Our target was a histidine kinase from Paracoccaceae, possibly a single domain of it.

Here is the target sequence: MIDWTRVLELREEVGQSEFAPVLELFMDEVEEIVMRLSRDDPAKLARDLHFLKGSAWNLGFAEFGALCQSSETQTLRGQLAEISIKQIISCYSRSKQLFMRDLARMVDDREGGQAGVA

And here is the starting binder: SEEEKREYRRYKLKALLLMFMGQYKQFLRALEKATSPEEIEEAKKDFEEFLEMLEEMLEEVEKQ

Backbone model:
């Protein structure tokens, strides 16, 4: 589930003309971290999950953020066997798919035809 | 090209700023919900740990 209220706040903070290129780079940074997740170094895994949790909130990826939070907690408690990197990647991929599918509709429709104003 | 590199760097810096502003808002919300000194300290630690990763990312941009 995507928190579209948060996504609209994000666009307002960046400005309409720069939203797409800035968002693309934001997503690139997040995806790079997702694709490097590993249980090999628990301290690094905890740091990466902490960052992904904050980034998920910024993108409105509520379900992904919750999974990152619970996985970070499990990592800090030494409960690595309970963490599925595959599940985390799948959750991210689903969140991104929903986000990209609806992005233009949710952003442009919520503006209510801003052509005459901006 | 050098123009493309400068534009990439500019947008990259804006993305990092956006990450910061989002986390600052989350920090303020956590402070509003905190009911104990322990929860306040946890909120500060969470924010500071996120900022450490942003600082590392900023240093990489400065090297470009």
């Amino acid at each position: 589930m995507i928190d579209w209220t948060r996504v609209l706040e994000l666009r307002e903070e960046v400005g309409q003309s720069e939203f797409a290129p800035v968002l693309e780079l934001f997503m690139d940074e997040v995806e790079e971290i997702v694709m490097r997740l590993s249980r090999d170094d628990p301290a690094k895994l905890a740091r990466d999950l902490h960052f992904l949790k904050g980034s998920a909130w910024n993108l409105g990826f509520a379900e992904f953020g919750a999974l990152c939070q619970s996985s970070e907690t499990q990592t800090l408690r030494g409960q690595l066997a309970e963490i599925s990197i595959k599940q985390i990647i799948s959750c991210y991929s689903r969140s991104k798919q929903l986000f990209m599918r609806d992005l233009a509709r949710m952003v442009d429709d919520r503006e209510g035809g801003q052509a005459g104003v901006a | 090209s050098e123009e493309e590199k400068r534009e990439y760097r500019r947008y990259k810096l804006k993305a990092l700023l956006l990450m910061f502003m989002g986390q600052y808002k989350q920090f303020l919300r956590a402070l509003e919900k905190a009911t104990s000194p322990e929860e306040i300290e946890e909120a500060k630690k969470d924010f500071e740990e996120f900022l450490e990763m942003l600082e590392e990312m900023l240093e990489e941009v400065e090297k470009q």

Every structure and binding outcome here was predicted, with no measurement behind it.

## Trial 1: Y8N/L54P

Per the model, Y8N/L54P probably lowered affinity sharply, and we kept the starting design. Binder Y8, in the first helix, had rested against target L25, and L54, in the second, against target F51. The variant could not be placed reliably. Proline tends to break helices, a plausible cause, though Y8N also removed an aromatic ring.

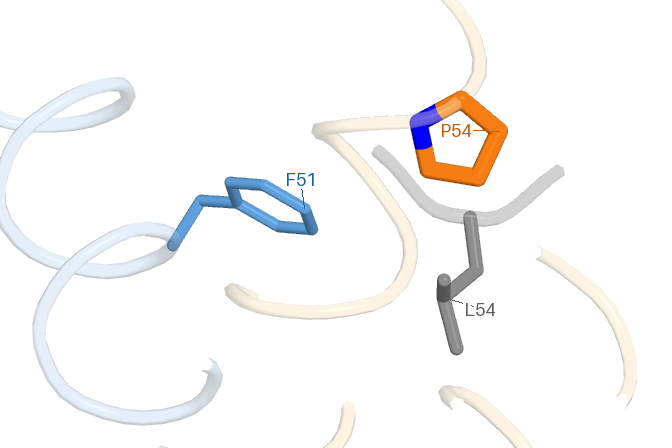
L54P is shown beside target F51, with the old side chain gray, the new one orange and target residues blue. Here and below, any dashes link polar atoms that lie close in one sampled model; some don't hold up in repeat predictions, and the text doesn't count them.

## Trial 2: K12V/Q26Y/L54M/M57N

Predicted binding after K12V/Q26Y/L54M/M57N deteriorated badly. Binder K12 had formed a salt bridge with target E29, Q26 had hydrogen-bonded to target W57, and L54 and M57 had touched target F51. No dependable complex emerged, but losing the charge pair or putting polar asparagine beside that phenyl ring could have hurt.

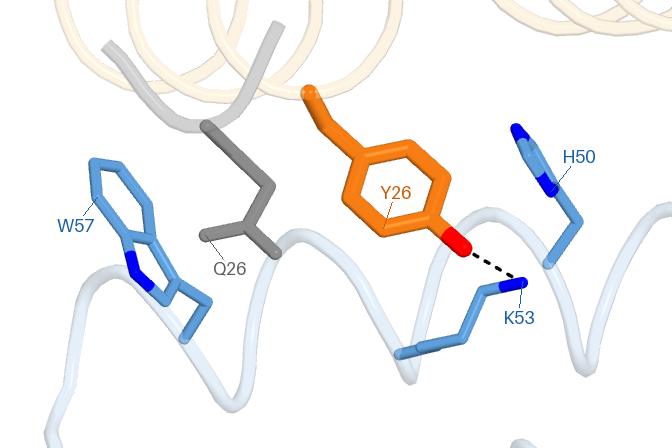
Q26Y appears with target H50, K53 and W57.

## Trial 3: M53G/M57G

The modelled interaction of M53G/M57G lost strength against the running best. Both methionines had covered target F51, with M53 also reaching target R47. The new placement was uncertain, but glycines would presumably strip that cover and loosen the second helix.

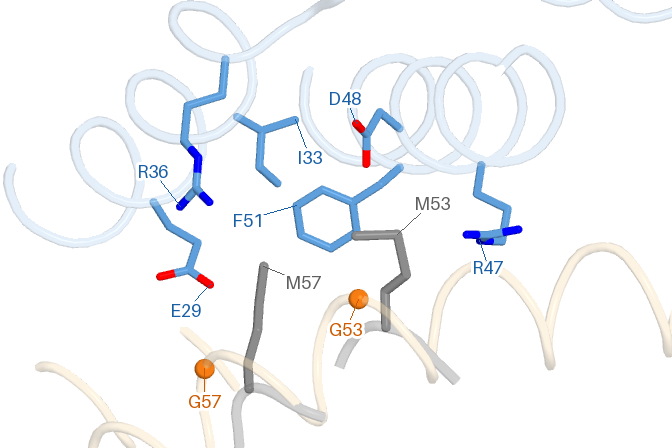
M53G/M57G is shown among target E29, I33, R36, R47, D48 and F51.

## Trial 4: Y11D/A15S/E49L/M57V

By the model's reckoning, Y11D/A15S/E49L/M57V was a weaker binder than the running best. Binder Y11 had lain across target E18, P21 and V22, and A15 against target F26. With no trustworthy structure, I can only suggest that polar replacements suited this largely nonpolar patch poorly. M57V also shortened a side chain touching target F51, while E49L removed a negative charge near target E72.

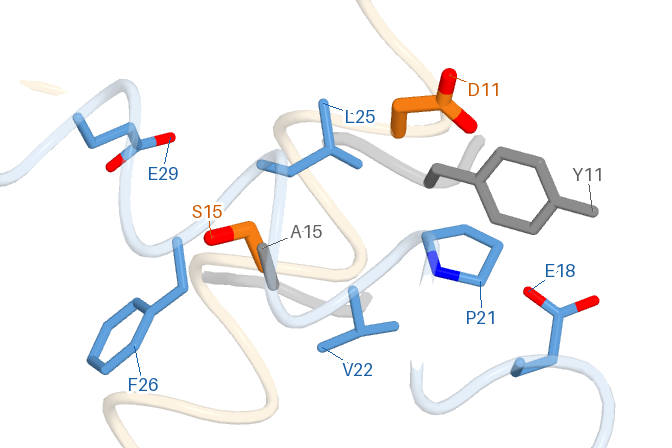
Y11D/A15S appears with target E18, P21, V22, L25, F26 and E29.

## Trial 5: E3A/M57I

The model indicated that E3A/M57I probably boosted affinity, making this the running best. Binder I57 still met target F51 and now touched target E29, whereas position 3 had no stable contact before or after. Elsewhere, binder R29 reached target W57, and binder Q23 lost its hydrogen bond to target G54's backbone. Isoleucine's fit may have helped, though neither substitution was tested alone.

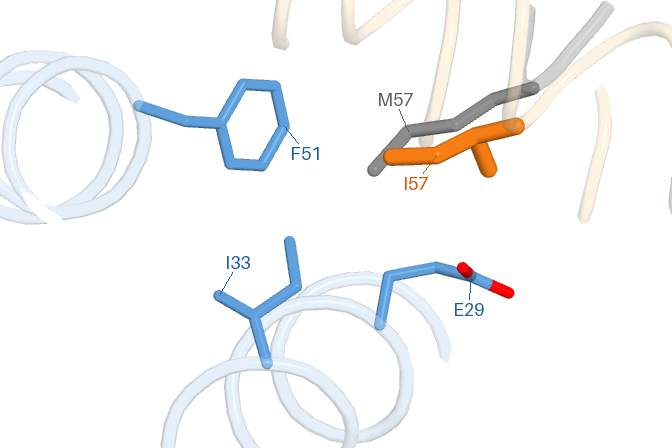
M57I is shown with target E29, I33 and F51.

## Trial 6: Q26L/E56Q

Computed binding after Q26L/E56Q deteriorated greatly. Binder L26 still touched target W57 but could not hydrogen-bond to it, and neutral Q56 gave up the salt bridge to target R47. Other contacts slipped too, including binder L18 against target F26. Either polar loss could have contributed.

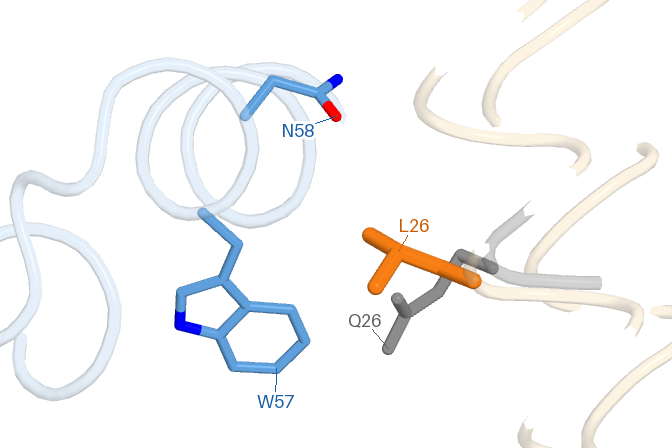
Q26L appears beside target W57 and N58.

## Trial 7: Q23M/E49G

With Q23M/E49G, the predicted interaction lost strength against the running best. Binder M23 lay against target G54, as glutamine had, while G49 shed the like charge near target E72 and only grazed target H50. These contacts did not explain the decline.

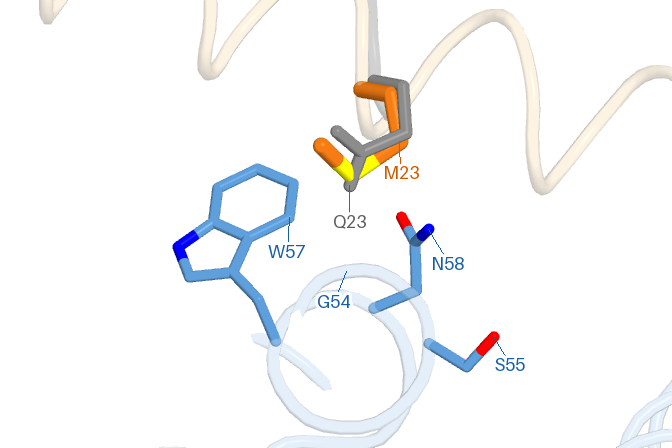
Q23M is shown with target G54, S55, W57 and N58.

## Trial 8: K12E/G22Y/Q26V/E56Q

The model judged K12E/G22Y/Q26V/E56Q a far weaker binder than the running best, and could not settle its placement. K12E reversed the charge facing target E29, while Q26V and E56Q took away the bonding partners of target W57 and R47. Tyrosine may also have crowded the spot where binder G22 had skimmed target R6, W57 and N58.

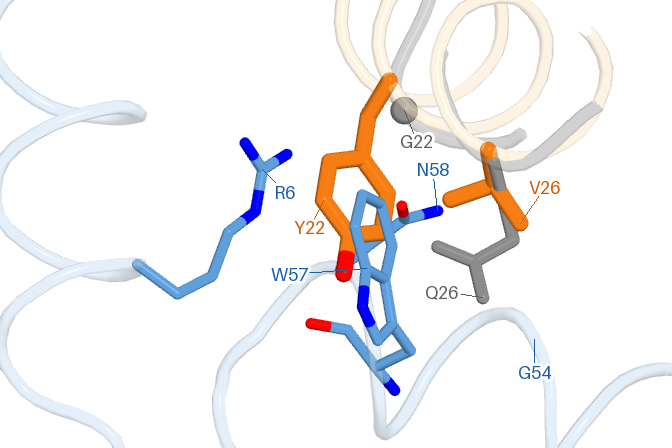
G22Y/Q26V, laid onto the earlier design's pose, appears with target R6, G54, W57 and N58.

## Trial 9: Y11N/K12G

Per the model, Y11N/K12G probably cut affinity steeply. No reliable structure resulted, but the substitutions removed both the ring lying on target P21 and V22 and the lysine paired with target E29. The first helix plausibly lost much of its grip.

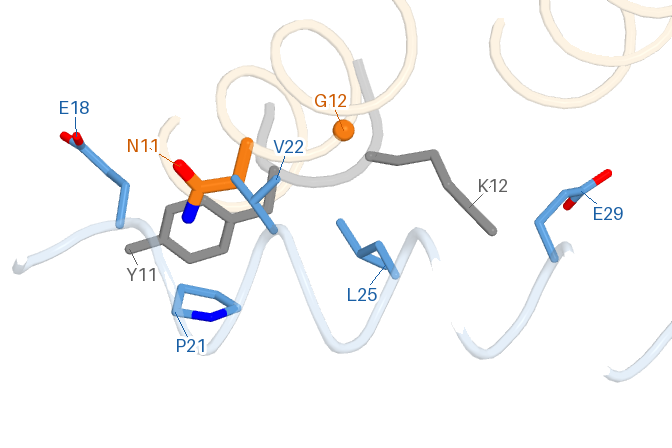
Y11N/K12G is shown with target E18, P21, V22, L25 and E29.

## Trial 10: R10G/E49F

Predicted binding after R10G/E49F worsened severely. Binder R10 had formed a salt bridge with target E18, which glycine cannot do. That loss may have outweighed any relief from removing the charge near target E72, although the new geometry was unresolved.

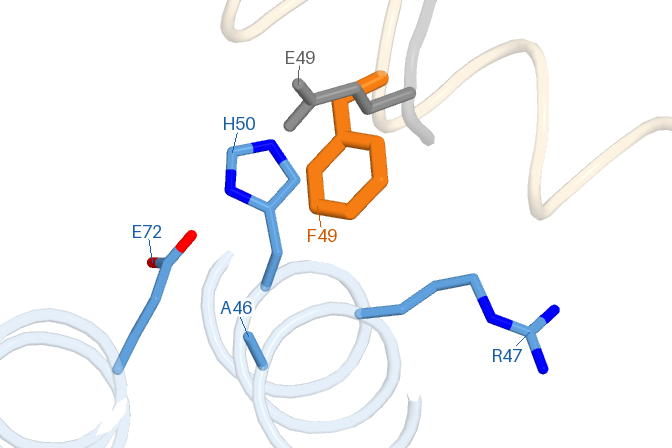
E49F appears among target A46, R47, H50 and E72.

## Trial 11: A15M/L54F

The computed interaction of A15M/L54F lost considerable strength against the running best. Binder A15 had nestled against target L25 and F26, and L54 against target F51. Both replacements were hydrophobic but larger, so crowding was a reasonable guess, with no dependable complex to confirm it.

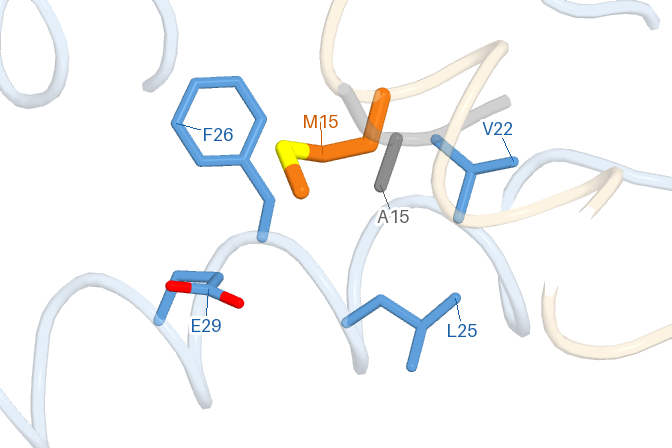
A15M is shown with target V22, L25, F26 and E29.

## Trial 12: R10H/K14Y/G22N/I57Y

By the model's reckoning, R10H/K14Y/G22N/I57Y bound far more weakly than the running best. Binder R10 and K14 had both formed salt bridges with target E18, and their replacements carried little or no charge. Added bulk at positions 22 and 57, facing target W57 and F51 respectively, may also have interfered. The variant's placement remained uncertain.

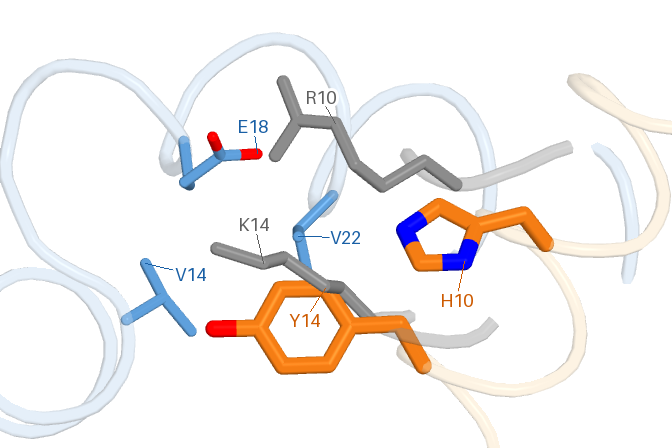
R10H/K14Y appears with target V14, E18 and V22.

## Trial 13: Y11L/F50Y

According to the model, Y11L/F50Y probably raised affinity, and both substitutions joined the running best. Binder Y50 preserved the ring's contacts with target F51 and G54 and added a hydrogen bond to target S55, chemistry that suits a hydroxyl. Binder L11 released target P21 but retained target E18 and V22, suggesting that a nonpolar side chain sufficed. Binder Q23 regained its bond to target G54's backbone, while binder L54 left target F51. The credit could not be divided.

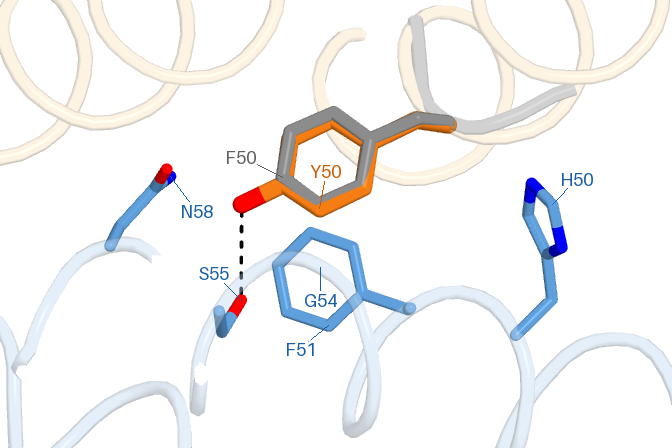
F50Y is shown with target H50, F51, G54, S55 and N58.

## Trial 14: L18V/L31A/M53T/E60R

Modelled binding after L18V/L31A/M53T/E60R improved, and the whole set was carried forward. Binder R60 formed a salt bridge with target E29, where glutamate had made no lasting contact. Binder V18 left target V14 but stayed against target F26, and the backbone hydrogen bond to target N58 passed from binder M19 to V18. The smaller T53 retained only target F51, and position 31 stayed off the interface. The new charge pair offered one explanation, but was never isolated.

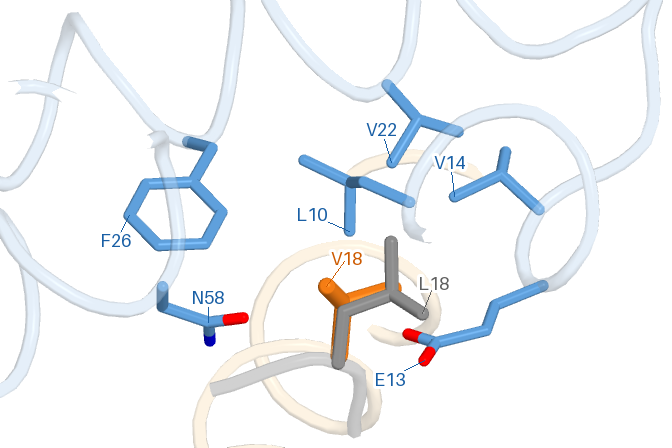
L18V appears with target L10, E13, V14, V22, F26 and N58.

## Trial 15: L28K/E42Q

The predicted interaction of L28K/E42Q roughly kept the strength of the running best, which we retained. Neither binder position engaged the target steadily before or after, which probably explained the tolerance.

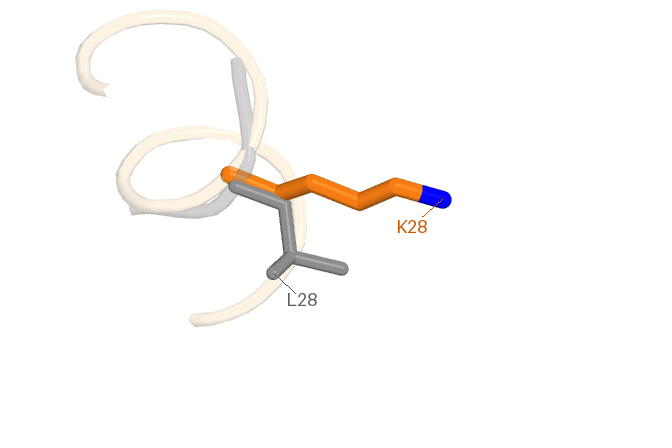
L28K is shown with no target residue close enough to draw.

## Trial 16: R10P/K25H

The model rated R10P/K25H a much weaker binder than the running best. The salt bridges from binder R10 to target E18 and from binder K25 to target E13 both vanished, and proline may have strained the helix. Gains elsewhere, including a bridge from binder R60 to target E32, evidently did not compensate.

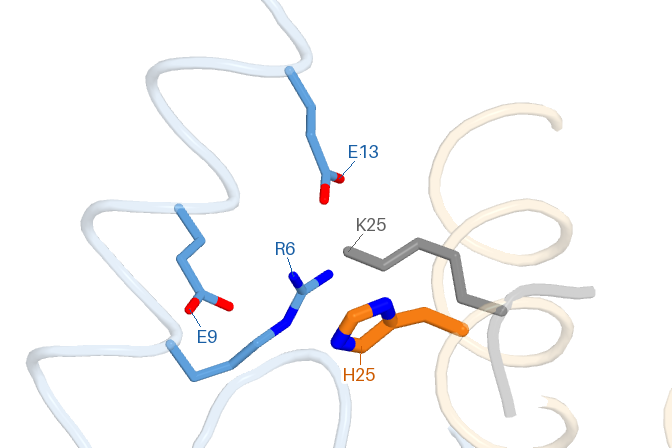
K25H appears beside target R6, E9 and E13.

## Trial 17: K12L/Q23Y/K25N/T53Q

Per the model, K12L/Q23Y/K25N/T53Q probably lowered affinity a great deal. Binder L12 preserved the packing but not the salt bridge with target E29, and N25 lost the bridge to target E13. Binder Y23 hydrogen-bonded to target S55 in place of binder Y50, and Q53 bonded to target R47's backbone. My reading was that rearranged hydrogen bonds could not repay the lost charge pairs.

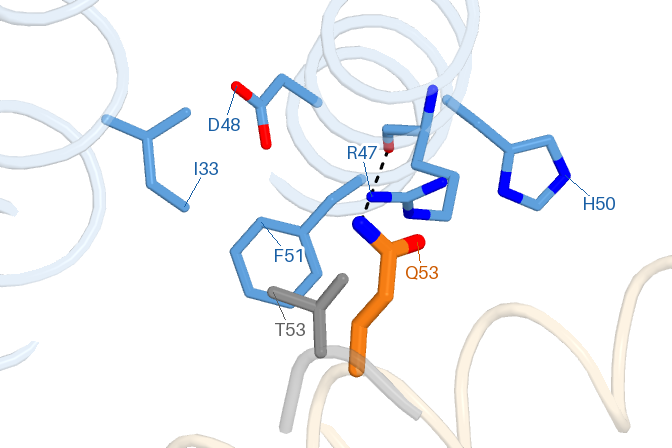
T53Q is shown with target I33, R47, D48, H50 and F51.

## Trial 18: E49T/E52Q

Computed binding after E49T/E52Q remained comparable, so the running best stood. Binder T49 still leaned on target H50, and position 52 still only brushed target R47. Removing the like charge near target E72 brought no evident benefit.

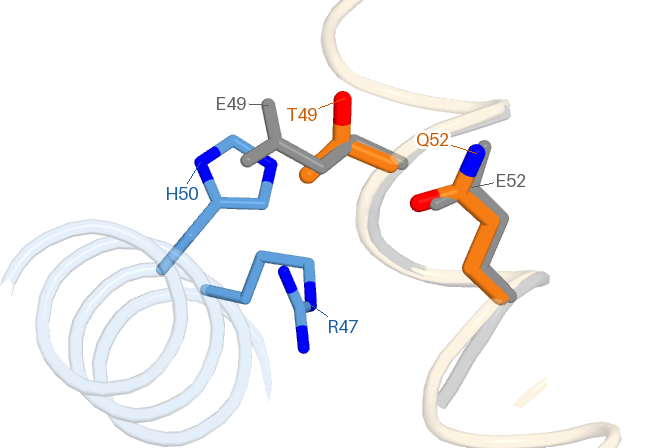
E49T/E52Q appears with target R47 and H50.

## Trial 19: R29E/E49L

The modelled interaction of R29E/E49L about matched the running best in strength, and neither substitution was kept. Binder position 29 lost only a glancing contact with target W57, while L49 lay against target R47 and H50. Position 49 again seemed able to do without its charge.

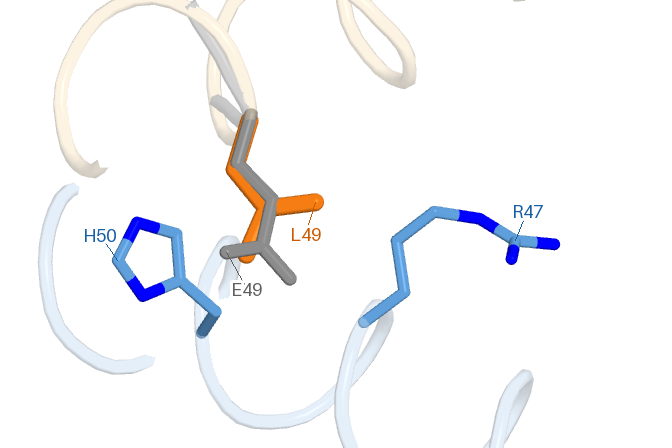
E49L is shown beside target R47 and H50.

## What this target wants from a binder

The overall best came from trial 14, carried E3A/Y11L/L18V/L31A/F50Y/M53T/M57I/E60R, and was predicted to bind far better than the start.

Here is its sequence: SEAEKREYRRLKLKALLVMFMGQYKQFLRAAEKATSPEEIEEAKKDFEEYLETLEEILERVEKQ

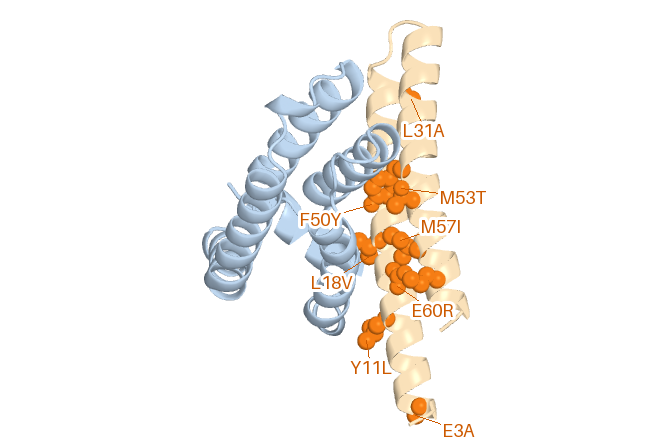
The whole final complex shows the target pale blue, the binder pale orange and side chains differing from the start as orange spheres.

Because substitutions always came in groups, the lessons for single positions were inferences. The predictions favored positive binder side chains facing the target's glutamates: R10 and K14 for target E18, K12 and R60 for target E29, and K25 for target E13.

They also favored closely fitted, largely nonpolar packing. Binder Y8, L11, A15, V18 and M19 lined the target helix bearing L25 and F26, while binder M19, Y50, T53 and I57 surrounded target F51. Polar binder Q23 and Y50 supplied hydrogen bonds to target G54 and S55, and binder D46 held target H50. Binder position 49 accepted glutamate, threonine or leucine.

Finally, the predictions favored avoiding the loss of those positive charges, new prolines or glycines in the helices, small polar residues at binder positions 11 and 57, and extra bulk at binder positions 15 and 22.